# Designing a minibinder against an Lrp/AsnC family regulator

The target is a leucine-responsive transcriptional regulator of the Lrp/AsnC family. Its binding site combines a helical surface, carrying both hydrophobic and acidic side chains, with a neighbouring beta strand whose backbone is available for pairing.

Target sequence: MDKIDIHLLKLLQANARMTISELSKELALSRPSVSERIQRLKEKGIIEEYSARVSLPAIGREISLIIQVKDLKISLKDFEARIKEKEEIIEAHRVTGDVSYFLKAAVPNMISMMTLIDDLIPFGNINTSTILSSPVPYRHVLPME

Starting sequence of the 72-residue minibinder: DREERRLEELLRDALRNGSRRLVLALAFYLAFARAERNGEARITFYNRRSRYTLDVRFDDEGGFSLDLRQEQ

Folding the sequences together gives this model.
Amino acid sequence: MDKIDIHLLKLLQANARMTISELSKELALSRPSVSERIQRLKEKGIIEEYSARVSLPAIGREISLIIQVKDLKISLKDFEARIKEKEEIIEAHRVTGDVSYFLKAAVPNMISMMTLIDDLIPFGNINTSTILSSPVPYRHVLPME
Amino acid sequence: DREERRLEELLRDALRNGSRRLVLALAFYLAFARAERNGEARITFYNRRSRYTLDVRFDDEGGFSLDLRQEQ
């Protein structure tokens, strides 16, 4: 991956709606050259997807949570299948150490939070914390130097 | 306080006659009511033949932490 590819990634992460013409101008490349680079980055899996980022509070999910699940009482496969059904869970990570899973969830209110926890408690011991602030909520990423 | 006492009575009744979901909901409401007044609360209760400990702690910024664990 060269310096032009890195600049292209920077531009697309800042504005994924940039046209081939706009990218061509910014990168000082022909439009076919830009298209070829984008296609190659997609084929290599370097560009995974294009999407819109949505504000959770603005759509009514005002309570954000970190949930730790310890001492899992069912198989990993069964647990993962069950949490994939829950729209409240927006990230799930299987981790090393004493905790089996870290989950991030976003729910509209206390009742929905309690319902989520009730659904999870048969699977293991639950530790739930509200997210007070997110000083790094999302960061555009490039190769480390 | 009147709300906390009512919740305690409702939880006691639910432990004898209520569903799992009702017991859990009342334990949550009681713990939050108590923690809102005292900053923290711990409620131990039975649910479906298992004993649970629910810890709730409020922070100064309006958030909370909650630990729910099964005892032996």
């Amino acid at each position: 991956m060269d310096k032009i590819d890195i600049h292209l990634l920077k531009l697309l992460q800042a504005n994924a709606r940039m046209t081939i013409s706009e990218l061509s101008k910014e990168l000082a490349l022909s439009r076919p050259s830009v298209s070829e680079r984008i296609q190659r980055l997609k084929e290599k899996g370097i560009i995974e997807e294009y999407s819109a980022r949505v504000s959770l509070p603005a759509i009514g999910r005002e309570i954000s949570l970190i949930i730790q699940v310890k001492d899992l009482k069912i198989s990993l496969k069964d647990f993962e299948a069950r949490i994939k059904e829950k729209e409240e869970i927006i990230e799930a990570h299987r981790v090393t150490g004493d905790v089996s899973y870290f989950l991030k969830a976003a729910v509209p209110n206390m009742i929905s939070m309690m319902t989520l926890i009730d659904d999870l408690i048969p699977f293991g011991n639950i530790n739930t914390s509200t997210i007070l602030s997110s000083p790094v909520p999302y960061r555009h990423v490039l190769p480390m130097e | 306080d009147r709300e906390e006492r009512r919740l305690e009575e409702l939880l006691r009744d639910a432990l004898r006659n209520g569903s799992r979901r009702l017991v859990l909901a009342l334990a949550f409401y009681l713990a939050f009511a108590r923690a809102e007044r005292n900053g923290e609360a711990r409620i131990t209760f039975y649910n479906r033949r298992s004993r649970y400990t629910l810890d709730v702690r409020f922070d100064d910024e309006g958030g909370f932490s909650l630990d729910l664990r099964q005892e032996q």

Every structure and binding change described here comes from computation, and none has been observed in an experiment.

At the start, the binder's second helix lies against the target's helix. Binder Arg20 and Arg21 form salt bridges with the acidic patch of target Asp118 and Asp119, while binder Phe28, Tyr29 and Phe32 together cover target Met110, Met114 and Ile117. The binder's third strand pairs with the target's strand, the backbones of binder Phe64, Leu66 and Leu68 meeting those of target Thr130, Thr128 and Ile126, respectively.

Each trial mutates the best binder so far, called the incumbent, and is judged against it.

## The helical face and its rim

In trial 1, Arg21Pro is evaluated for its effect on binding, and the predicted call is neutral. Binder Arg21 rests against target Asp118 and forms salt bridges with it and Asp119, whereas proline makes no lasting contact. On the strand, binder Ser65 gains a contact with target Ser129, and binder Asp67 a hydrogen bond to target Asn127. The salt bridges appear dispensable, or else these gains offset them. A tie leaves the incumbent in place.

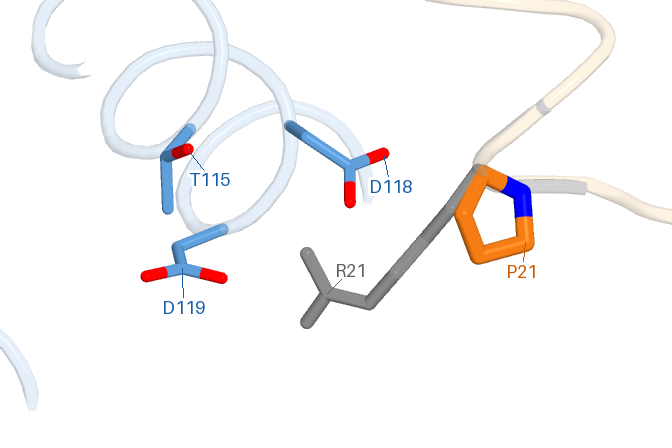
Arg21Pro beside target Thr115, Asp118 and Asp119, with the old side chain in gray, the new one in orange and target residues in blue. Only one of the repeated predictions is pictured each time, with dashes for its possible hydrogen bonds; the text counts only contacts that most of the models share.

Should the binder carry Arg20Asn, Arg21Asn and Phe32Leu, as in trial 2, its affinity is predicted to fall. The variant cannot be placed reliably on the target, so its contacts are unknown. Neutral asparagines replace the charges facing target Asp118 and Asp119, and a smaller side chain replaces the ring on target Met110. Any of these changes could contribute.

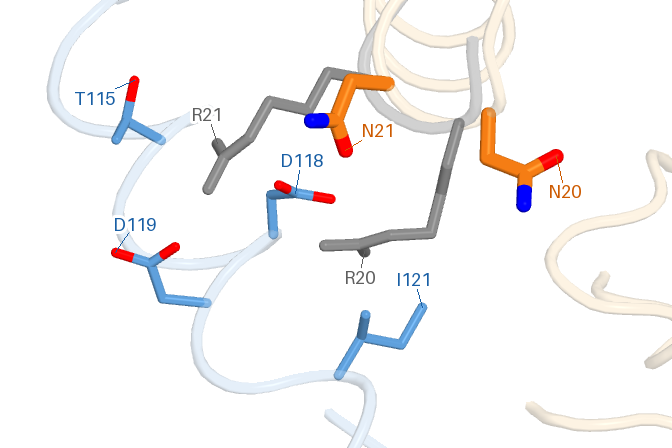
Arg20Asn and Arg21Asn near target Thr115, Asp118, Asp119 and Ile121, with the variant laid onto the earlier pose.

In trial 3, Ala25Trp makes modelled binding no different. Binder Ala25 only grazes target Met114, while tryptophan lies against both Met114 and Ile111. The binder's strand gains contacts with target Ile63, Met113 and Thr130, but binder Leu68 leaves target Ile121. There seems to be room for a large ring at position 25, though this one brings no net benefit and is not kept.

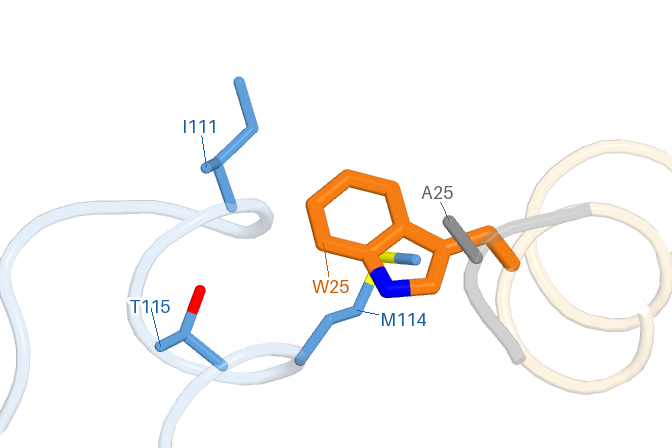
Ala25Trp with target Ile111, Met114 and Thr115.

Trial 4 evaluates Tyr52Ile, and the computed call is neutral. Tyr52, on the binder's second strand, leans on target Ile121, and the shorter isoleucine loses that contact. This suggests that the tyrosine adds little, perhaps because binder Leu68 also covers the same target residue.

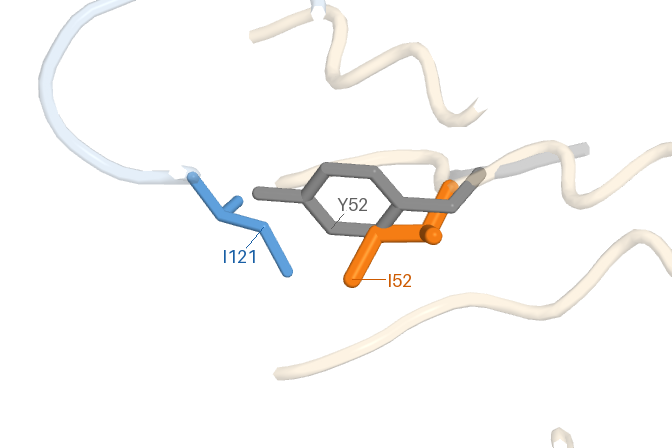
Tyr52Ile beside target Ile121.

## The paired strands

With Arg21Lys, Phe64Leu and Gln70Asp in trial 5, affinity is expected to fall, and no dependable binding geometry emerges. Lysine keeps the positive charge near the acidic patch, but leucine removes the ring that sits among target Met110, Met113 and Thr130. Aspartate shortens and charges a residue that hydrogen-bonds with target Lys73 and Asn125. The three effects cannot be separated.

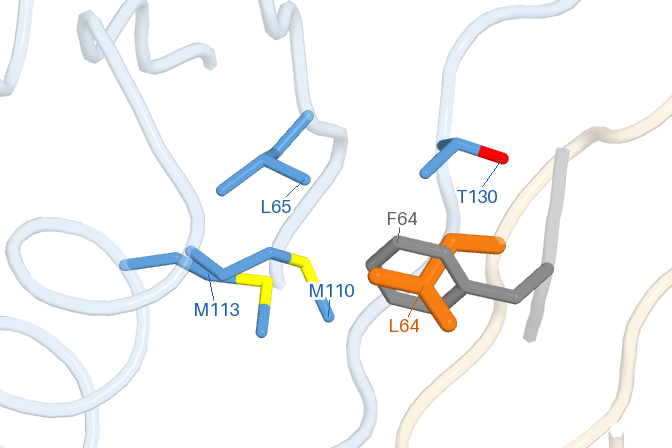
Phe64Leu among target Leu65, Met110, Met113 and Thr130, with the variant laid onto the earlier pose.

In trial 6, Phe64Asn alone makes predicted binding weaker and leaves the binder's placement uncertain. Asparagine could in principle keep the backbone hydrogen bonds to target Thr130, so the likelier cause is the side chain. A small polar amide is a poor substitute for an aromatic ring against the target's methionines.

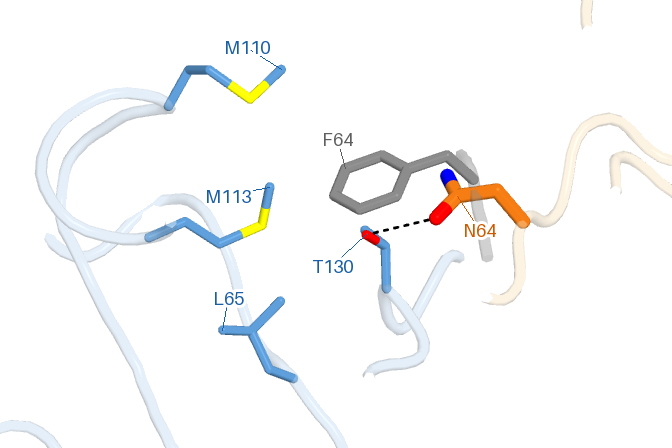
Phe64Asn with target Leu65, Met110, Met113 and Thr130.

Trial 7 evaluates Asp59Glu, Leu66Tyr and Asp67Ala together, and the prediction is unfavorable, with no trustworthy model of the complex. In the incumbent, binder Asp59 only brushes target Leu132, as binder Asp67 does target Ile126 and Asn127. Binder Leu66 both pairs with and rests against target Thr128. A bulky, polar-tipped tyrosine may fit badly there, but it is not tested alone.

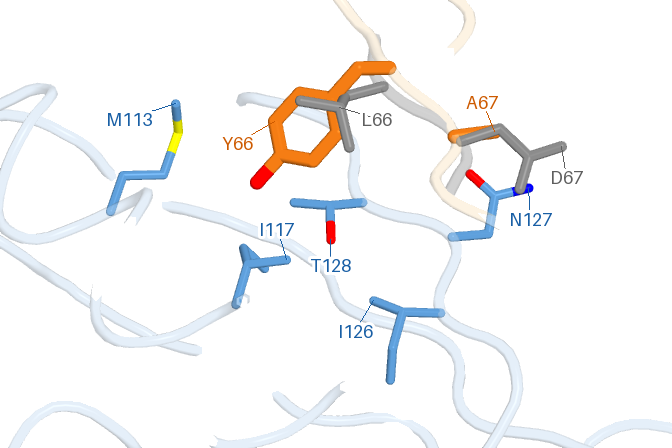
Leu66Tyr and Asp67Ala near target Met113, Ile117, Ile126, Asn127 and Thr128.

## Where helix and strand share the site

Should the binder carry Arg20Asn, Phe32Ile and Leu68Tyr, as in trial 8, its computed affinity falls. The mutations remove a charge paired with target Asp118, take the ring off target Met110 and enlarge the side chain beside target Ile121. Lost attraction and crowding are both plausible, but the variant's position is too uncertain to tell.

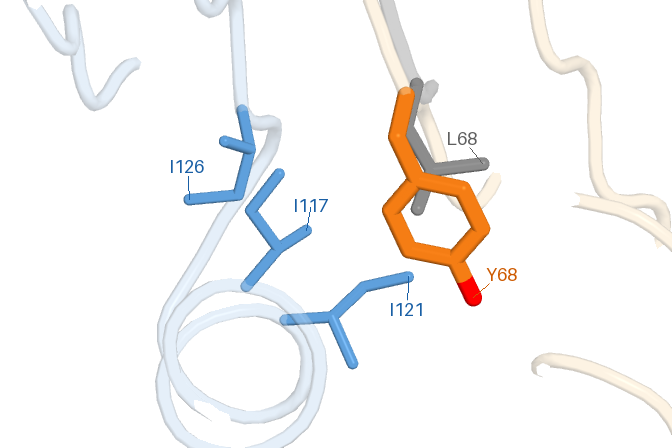
Leu68Tyr near target Ile117, Ile121 and Ile126, with the variant laid onto the earlier pose.

In trial 9, Arg21His makes modelled binding weaker, and the binder finds no convincing seat. Histidine is shorter than arginine and mostly uncharged, so it is a poorer partner for target Asp118 and Asp119. Yet proline gives up those same salt bridges without penalty, so the contacts do not explain this result.

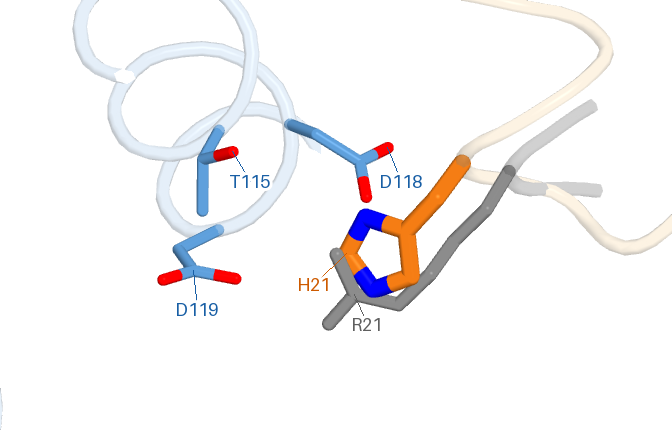
Arg21His beside target Thr115, Asp118 and Asp119.

Trial 10 evaluates Asn17Phe, Thr44Val and Gln70Met, and the predicted call is neutral. Binder positions 17 and 44 make no sustained contact before or after. Binder Met70 gives up glutamine's hydrogen bond to target Lys73, lies against target Ile121 and Asn125, and makes backbone hydrogen bonds with Asn125 and Asn127. Binder Arg20 also reaches target Ile121, and binder Phe28 and Tyr29 reach target Met110. However, binder Tyr52 and Leu68 leave target Ile121, and binder Phe64 loses a hydrogen bond to target Thr130. Gains and losses may simply cancel.

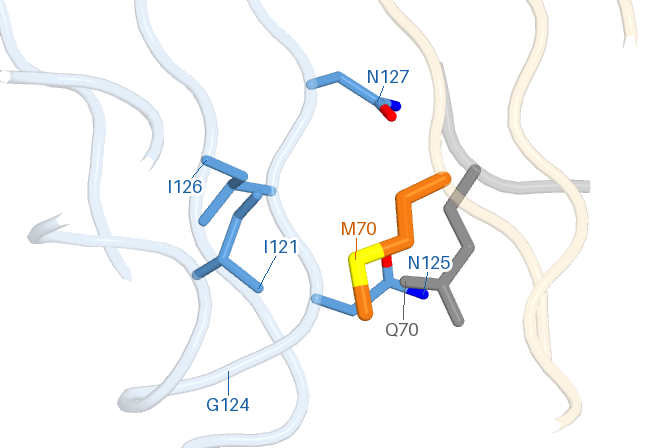
Gln70Met with target Ile121 and Gly124 through Asn127, with the old binder laid onto the new pose.

With Phe32Asp, Leu66Ile and Leu68Lys in trial 11, affinity is predicted to fall, and the complex is poorly defined. Charges replace the hydrophobic side chains on target Met110 and Ile121, while the change beside target Thr128 alters only branching. Burying a charge without a partner is generally costly, which is a reasonable guess here, though no mutation is isolated.

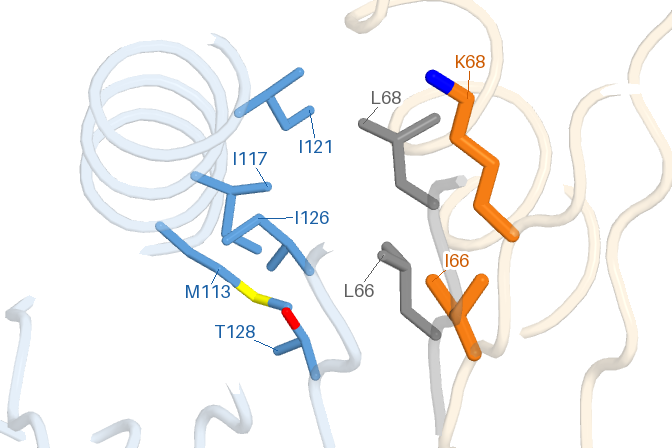
Leu66Ile and Leu68Lys near target Met113, Ile117, Ile121, Ile126 and Thr128.

In trial 12, Leu24Arg makes computed binding no different. Arginine, on the binder's second helix, keeps leucine's contact with target Asp118 and adds a salt bridge to it, while binder Asp67 gains a hydrogen bond to target Asn127. Since binder Arg20 and Arg21 already engage target Asp118, further positive charge may have little to offer.

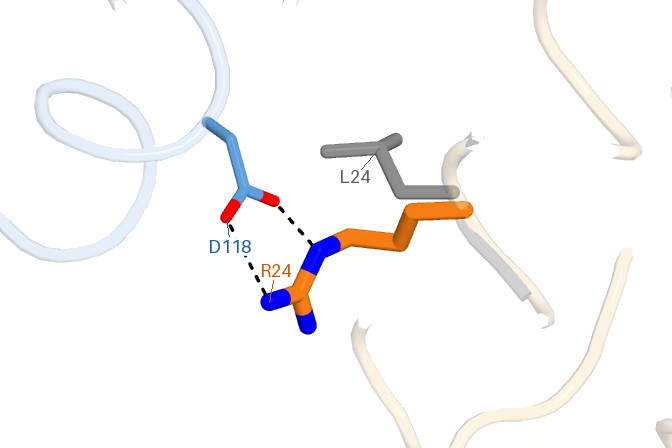
Leu24Arg beside target Asp118.

## The third strand and its neighbours

Trial 13 evaluates Arg20Asn, Leu66Lys and Asp67Phe, still on the starting design, and the predicted call is unfavorable. No reliable arrangement is found. Asparagine cannot keep the salt bridge to target Asp118, lysine brings charge near hydrophobic target Met113 and Ile117, and phenylalanine adds bulk where aspartate hardly meets the target. Every variant containing Arg20Asn fares worse, but each carries other mutations too.

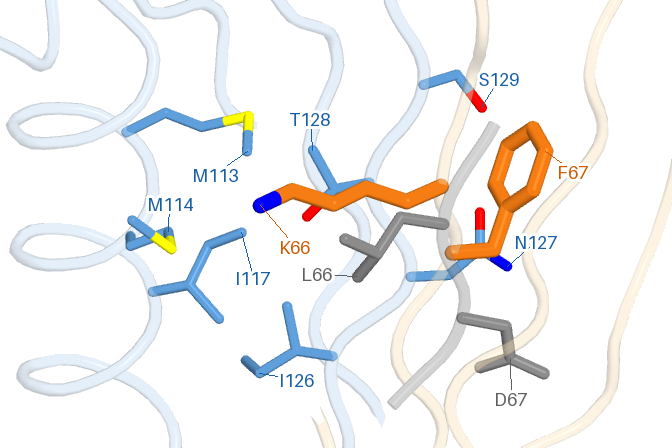
Leu66Lys and Asp67Phe near target Met113, Met114, Ile117 and Ile126 through Ser129, with the variant laid onto the earlier pose.

Should the binder carry Ala25Tyr, Leu68Ser and Gln70Met, as in trial 14, its affinity is predicted to rise. Binder Tyr25 covers target Met114, which alanine only grazes, and hydrogen-bonds to target Thr115. Binder Ser68 gives up leucine's contact with target Ile121, while binder Met70 trades the bond to target Lys73 for packing against Ile121 and Asn125. The strand pairing also slides: binder Ser68 now pairs with target Thr128, and binder Leu66 with target Thr130 while touching Met113. Binder Phe64 moves its packing from target Thr130 to Ile63.

A ring with a hydroxyl plausibly suits the border between methionine and threonine, and a small residue at 68 may make room for Met70, which brings no net gain in trial 10. Still, the credit belongs to the set, and all three mutations enter the new incumbent.

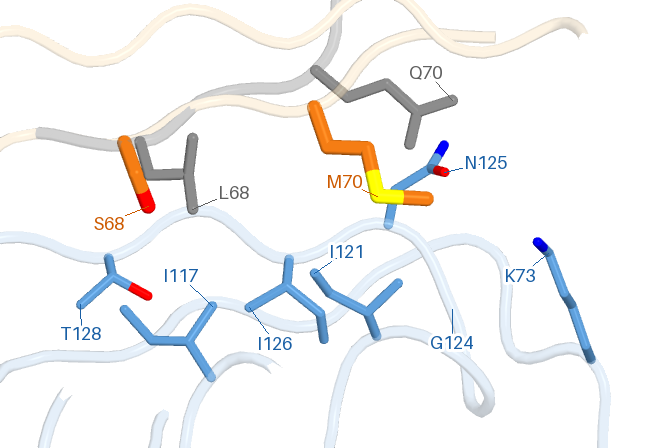
Gln70Met and Leu68Ser near target Lys73, Ile121, Asn125, Ile126 and Thr128, with the old binder laid onto the new pose.

In trial 15, Leu66Ile makes predicted binding far stronger. The binder shifts on the target. Where leucine touches target Met113 and pairs with Thr130, isoleucine pairs with target Thr128, taking over from binder Ser68. Binder Phe64 leaves target Ile63 and recovers its backbone bonds to Thr130. On the helix, binder Tyr25 extends to target Ile111, and binder Arg21 stops packing against target Asp118 but keeps its salt bridges.

Isoleucine branches at its beta carbon and generally favors strands, so it may help settle this alignment. Any benefit seems to depend on context, since the same mutation is part of the weaker variant in trial 11. Ile66 is carried forward.

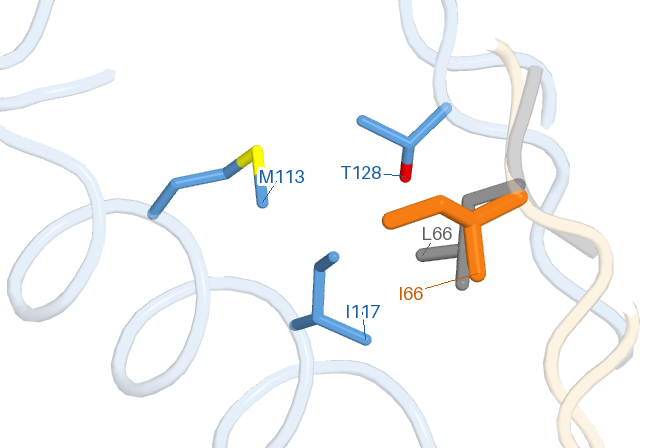
Leu66Ile with target Met113, Ile117 and Thr128, with the old binder laid onto the new pose.

Trial 16 evaluates Tyr29Met, Ser65Thr and Ile66Leu, and the computed call is neutral. Binder Met29 only skims target Met114, and binder Thr65 only skims target Ser129 and its neighbours, where the old residues make firmer contact. Leucine at 66 keeps the pairing with target Thr128. That it returns at no net cost suggests that strand alignment matters more than isoleucine itself, although the other mutations may compensate. The incumbent keeps Ile66.

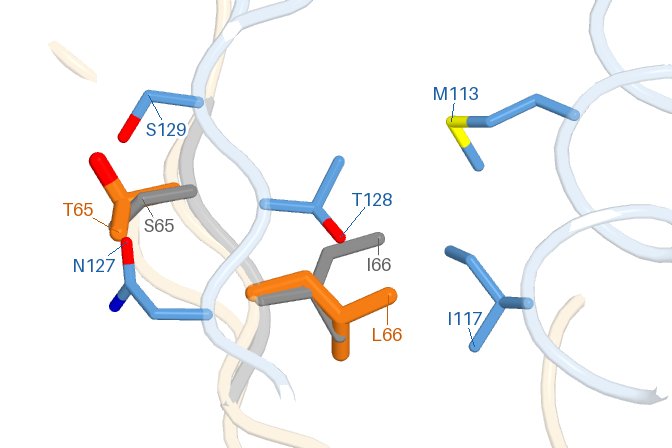
Ile66Leu and Ser65Thr near target Met113, Ile117, Asn127, Thr128 and Ser129.

## The acidic patch and the surface beside it

With Arg21Trp, Tyr25Ser and Phe28Trp in trial 17, affinity is expected to fall. Binder Trp28 keeps the contacts with target Met114 and Ile117 and adds packing and a hydrogen bond to Asp118. But binder Trp21 loses the salt bridges, and binder Ser25 loses tyrosine's hold on target Ile111, Met114 and Thr115. Binder Arg20 also loses its bridge to target Asp118, and binder Ser65 its contact with target Ser129. The losses apparently outweigh the gain, though no single mutation can be blamed.

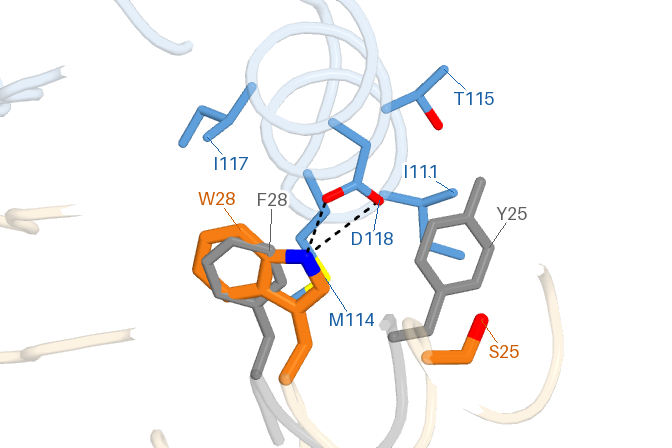
Phe28Trp and Tyr25Ser with target Ile111, Met114, Thr115, Ile117 and Asp118.

In trial 18, Arg21Lys makes modelled binding no different. Despite its charge, lysine holds neither target Asp118 nor Asp119 steadily. As with proline, losing arginine's salt bridges costs little, perhaps because water competes well for exposed charges. The incumbent retains Arg21.

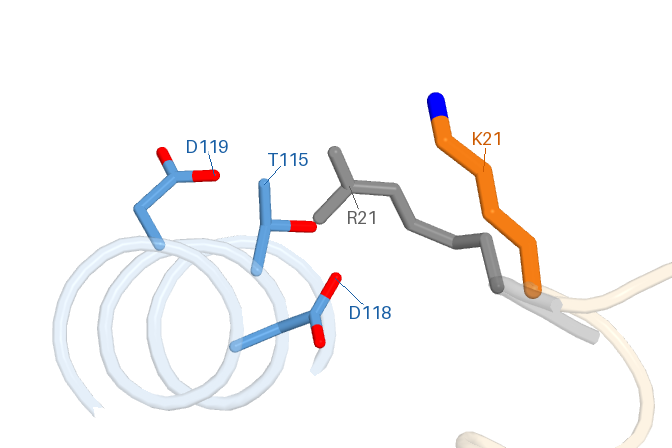
Arg21Lys beside target Thr115, Asp118 and Asp119.

Trial 19 evaluates Arg21Glu, Ile66Phe and Arg69Gln, and the predicted call is unfavorable. Binder Phe66 keeps the backbone pairing with target Thr128 and adds packing against it, Met113 and Ile117. Binder Gln69 settles against target Asn125, which arginine scarcely reaches. Binder Glu21 loses the salt bridges and puts a negative charge near the target's aspartates. Repulsion there or strain from the larger ring could be responsible, a reminder that extra contacts need not improve a design.

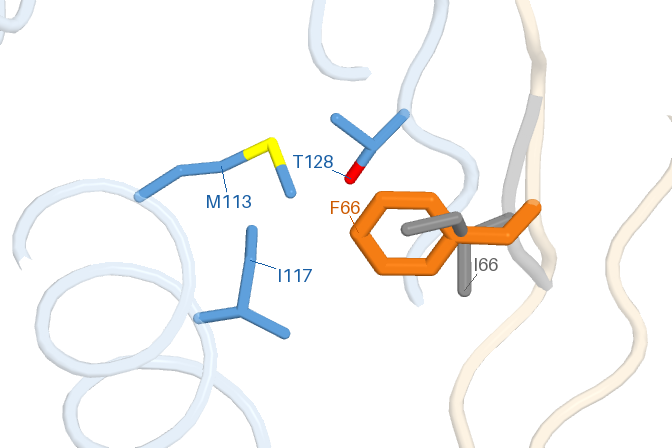
Ile66Phe with target Met113, Ile117 and Thr128.

## The whole interface

The best design is the incumbent from trial 15, carrying Ala25Tyr, Leu66Ile, Leu68Ser and Gln70Met. It is predicted to bind far better than the start, and its interface is modelled with confidence.

Final sequence: DREERRLEELLRDALRNGSRRLVLYLAFYLAFARAERNGEARITFYNRRSRYTLDVRFDDEGGFSIDSRMEQ

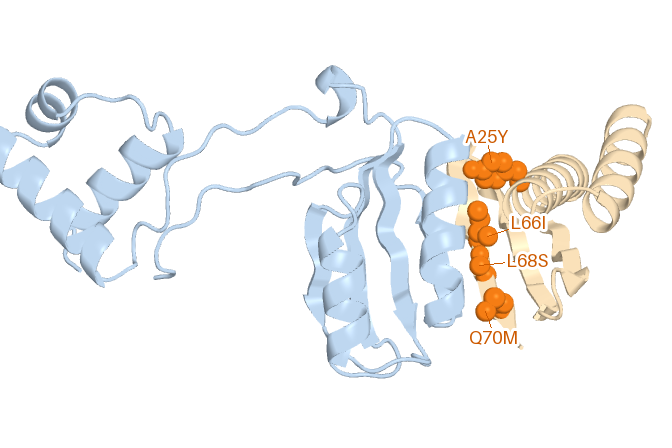
The final complex, with the target in pale blue, the binder in pale orange and side chains that differ from the start as orange spheres.

The predictions favor a binder that pairs with the target's strand while covering the adjacent helix. In the final model, binder positions 64, 66 and 68 pair with target Thr130, Thr128 and Ile126. The clearest side-chain evidence supports phenylalanine at 64, against target Met110 and Met113, and an aliphatic residue at 66, with isoleucine preferred in the direct comparison. Serine at 68, methionine at 70 over target Ile121 and Pro122, and tyrosine at 25 across target Ile111, Met114 and Thr115 are favored as a group.

On the binder's helix, the favored design also keeps aromatic rings at 28 and 32 over the target's methionines, and Arg20 against target Asp118, though none of these is tested alone. The contacts of binder Arg21 and Tyr52 appear expendable, and extra charge at 24 adds no predicted benefit. The predictions argue against asparagine at 64 and histidine at 21. More tentatively, because the evidence comes from combined mutations, they discourage charges at 32, 66 and 68, large rings at 66 and 68, and an acidic residue facing the target's acidic patch.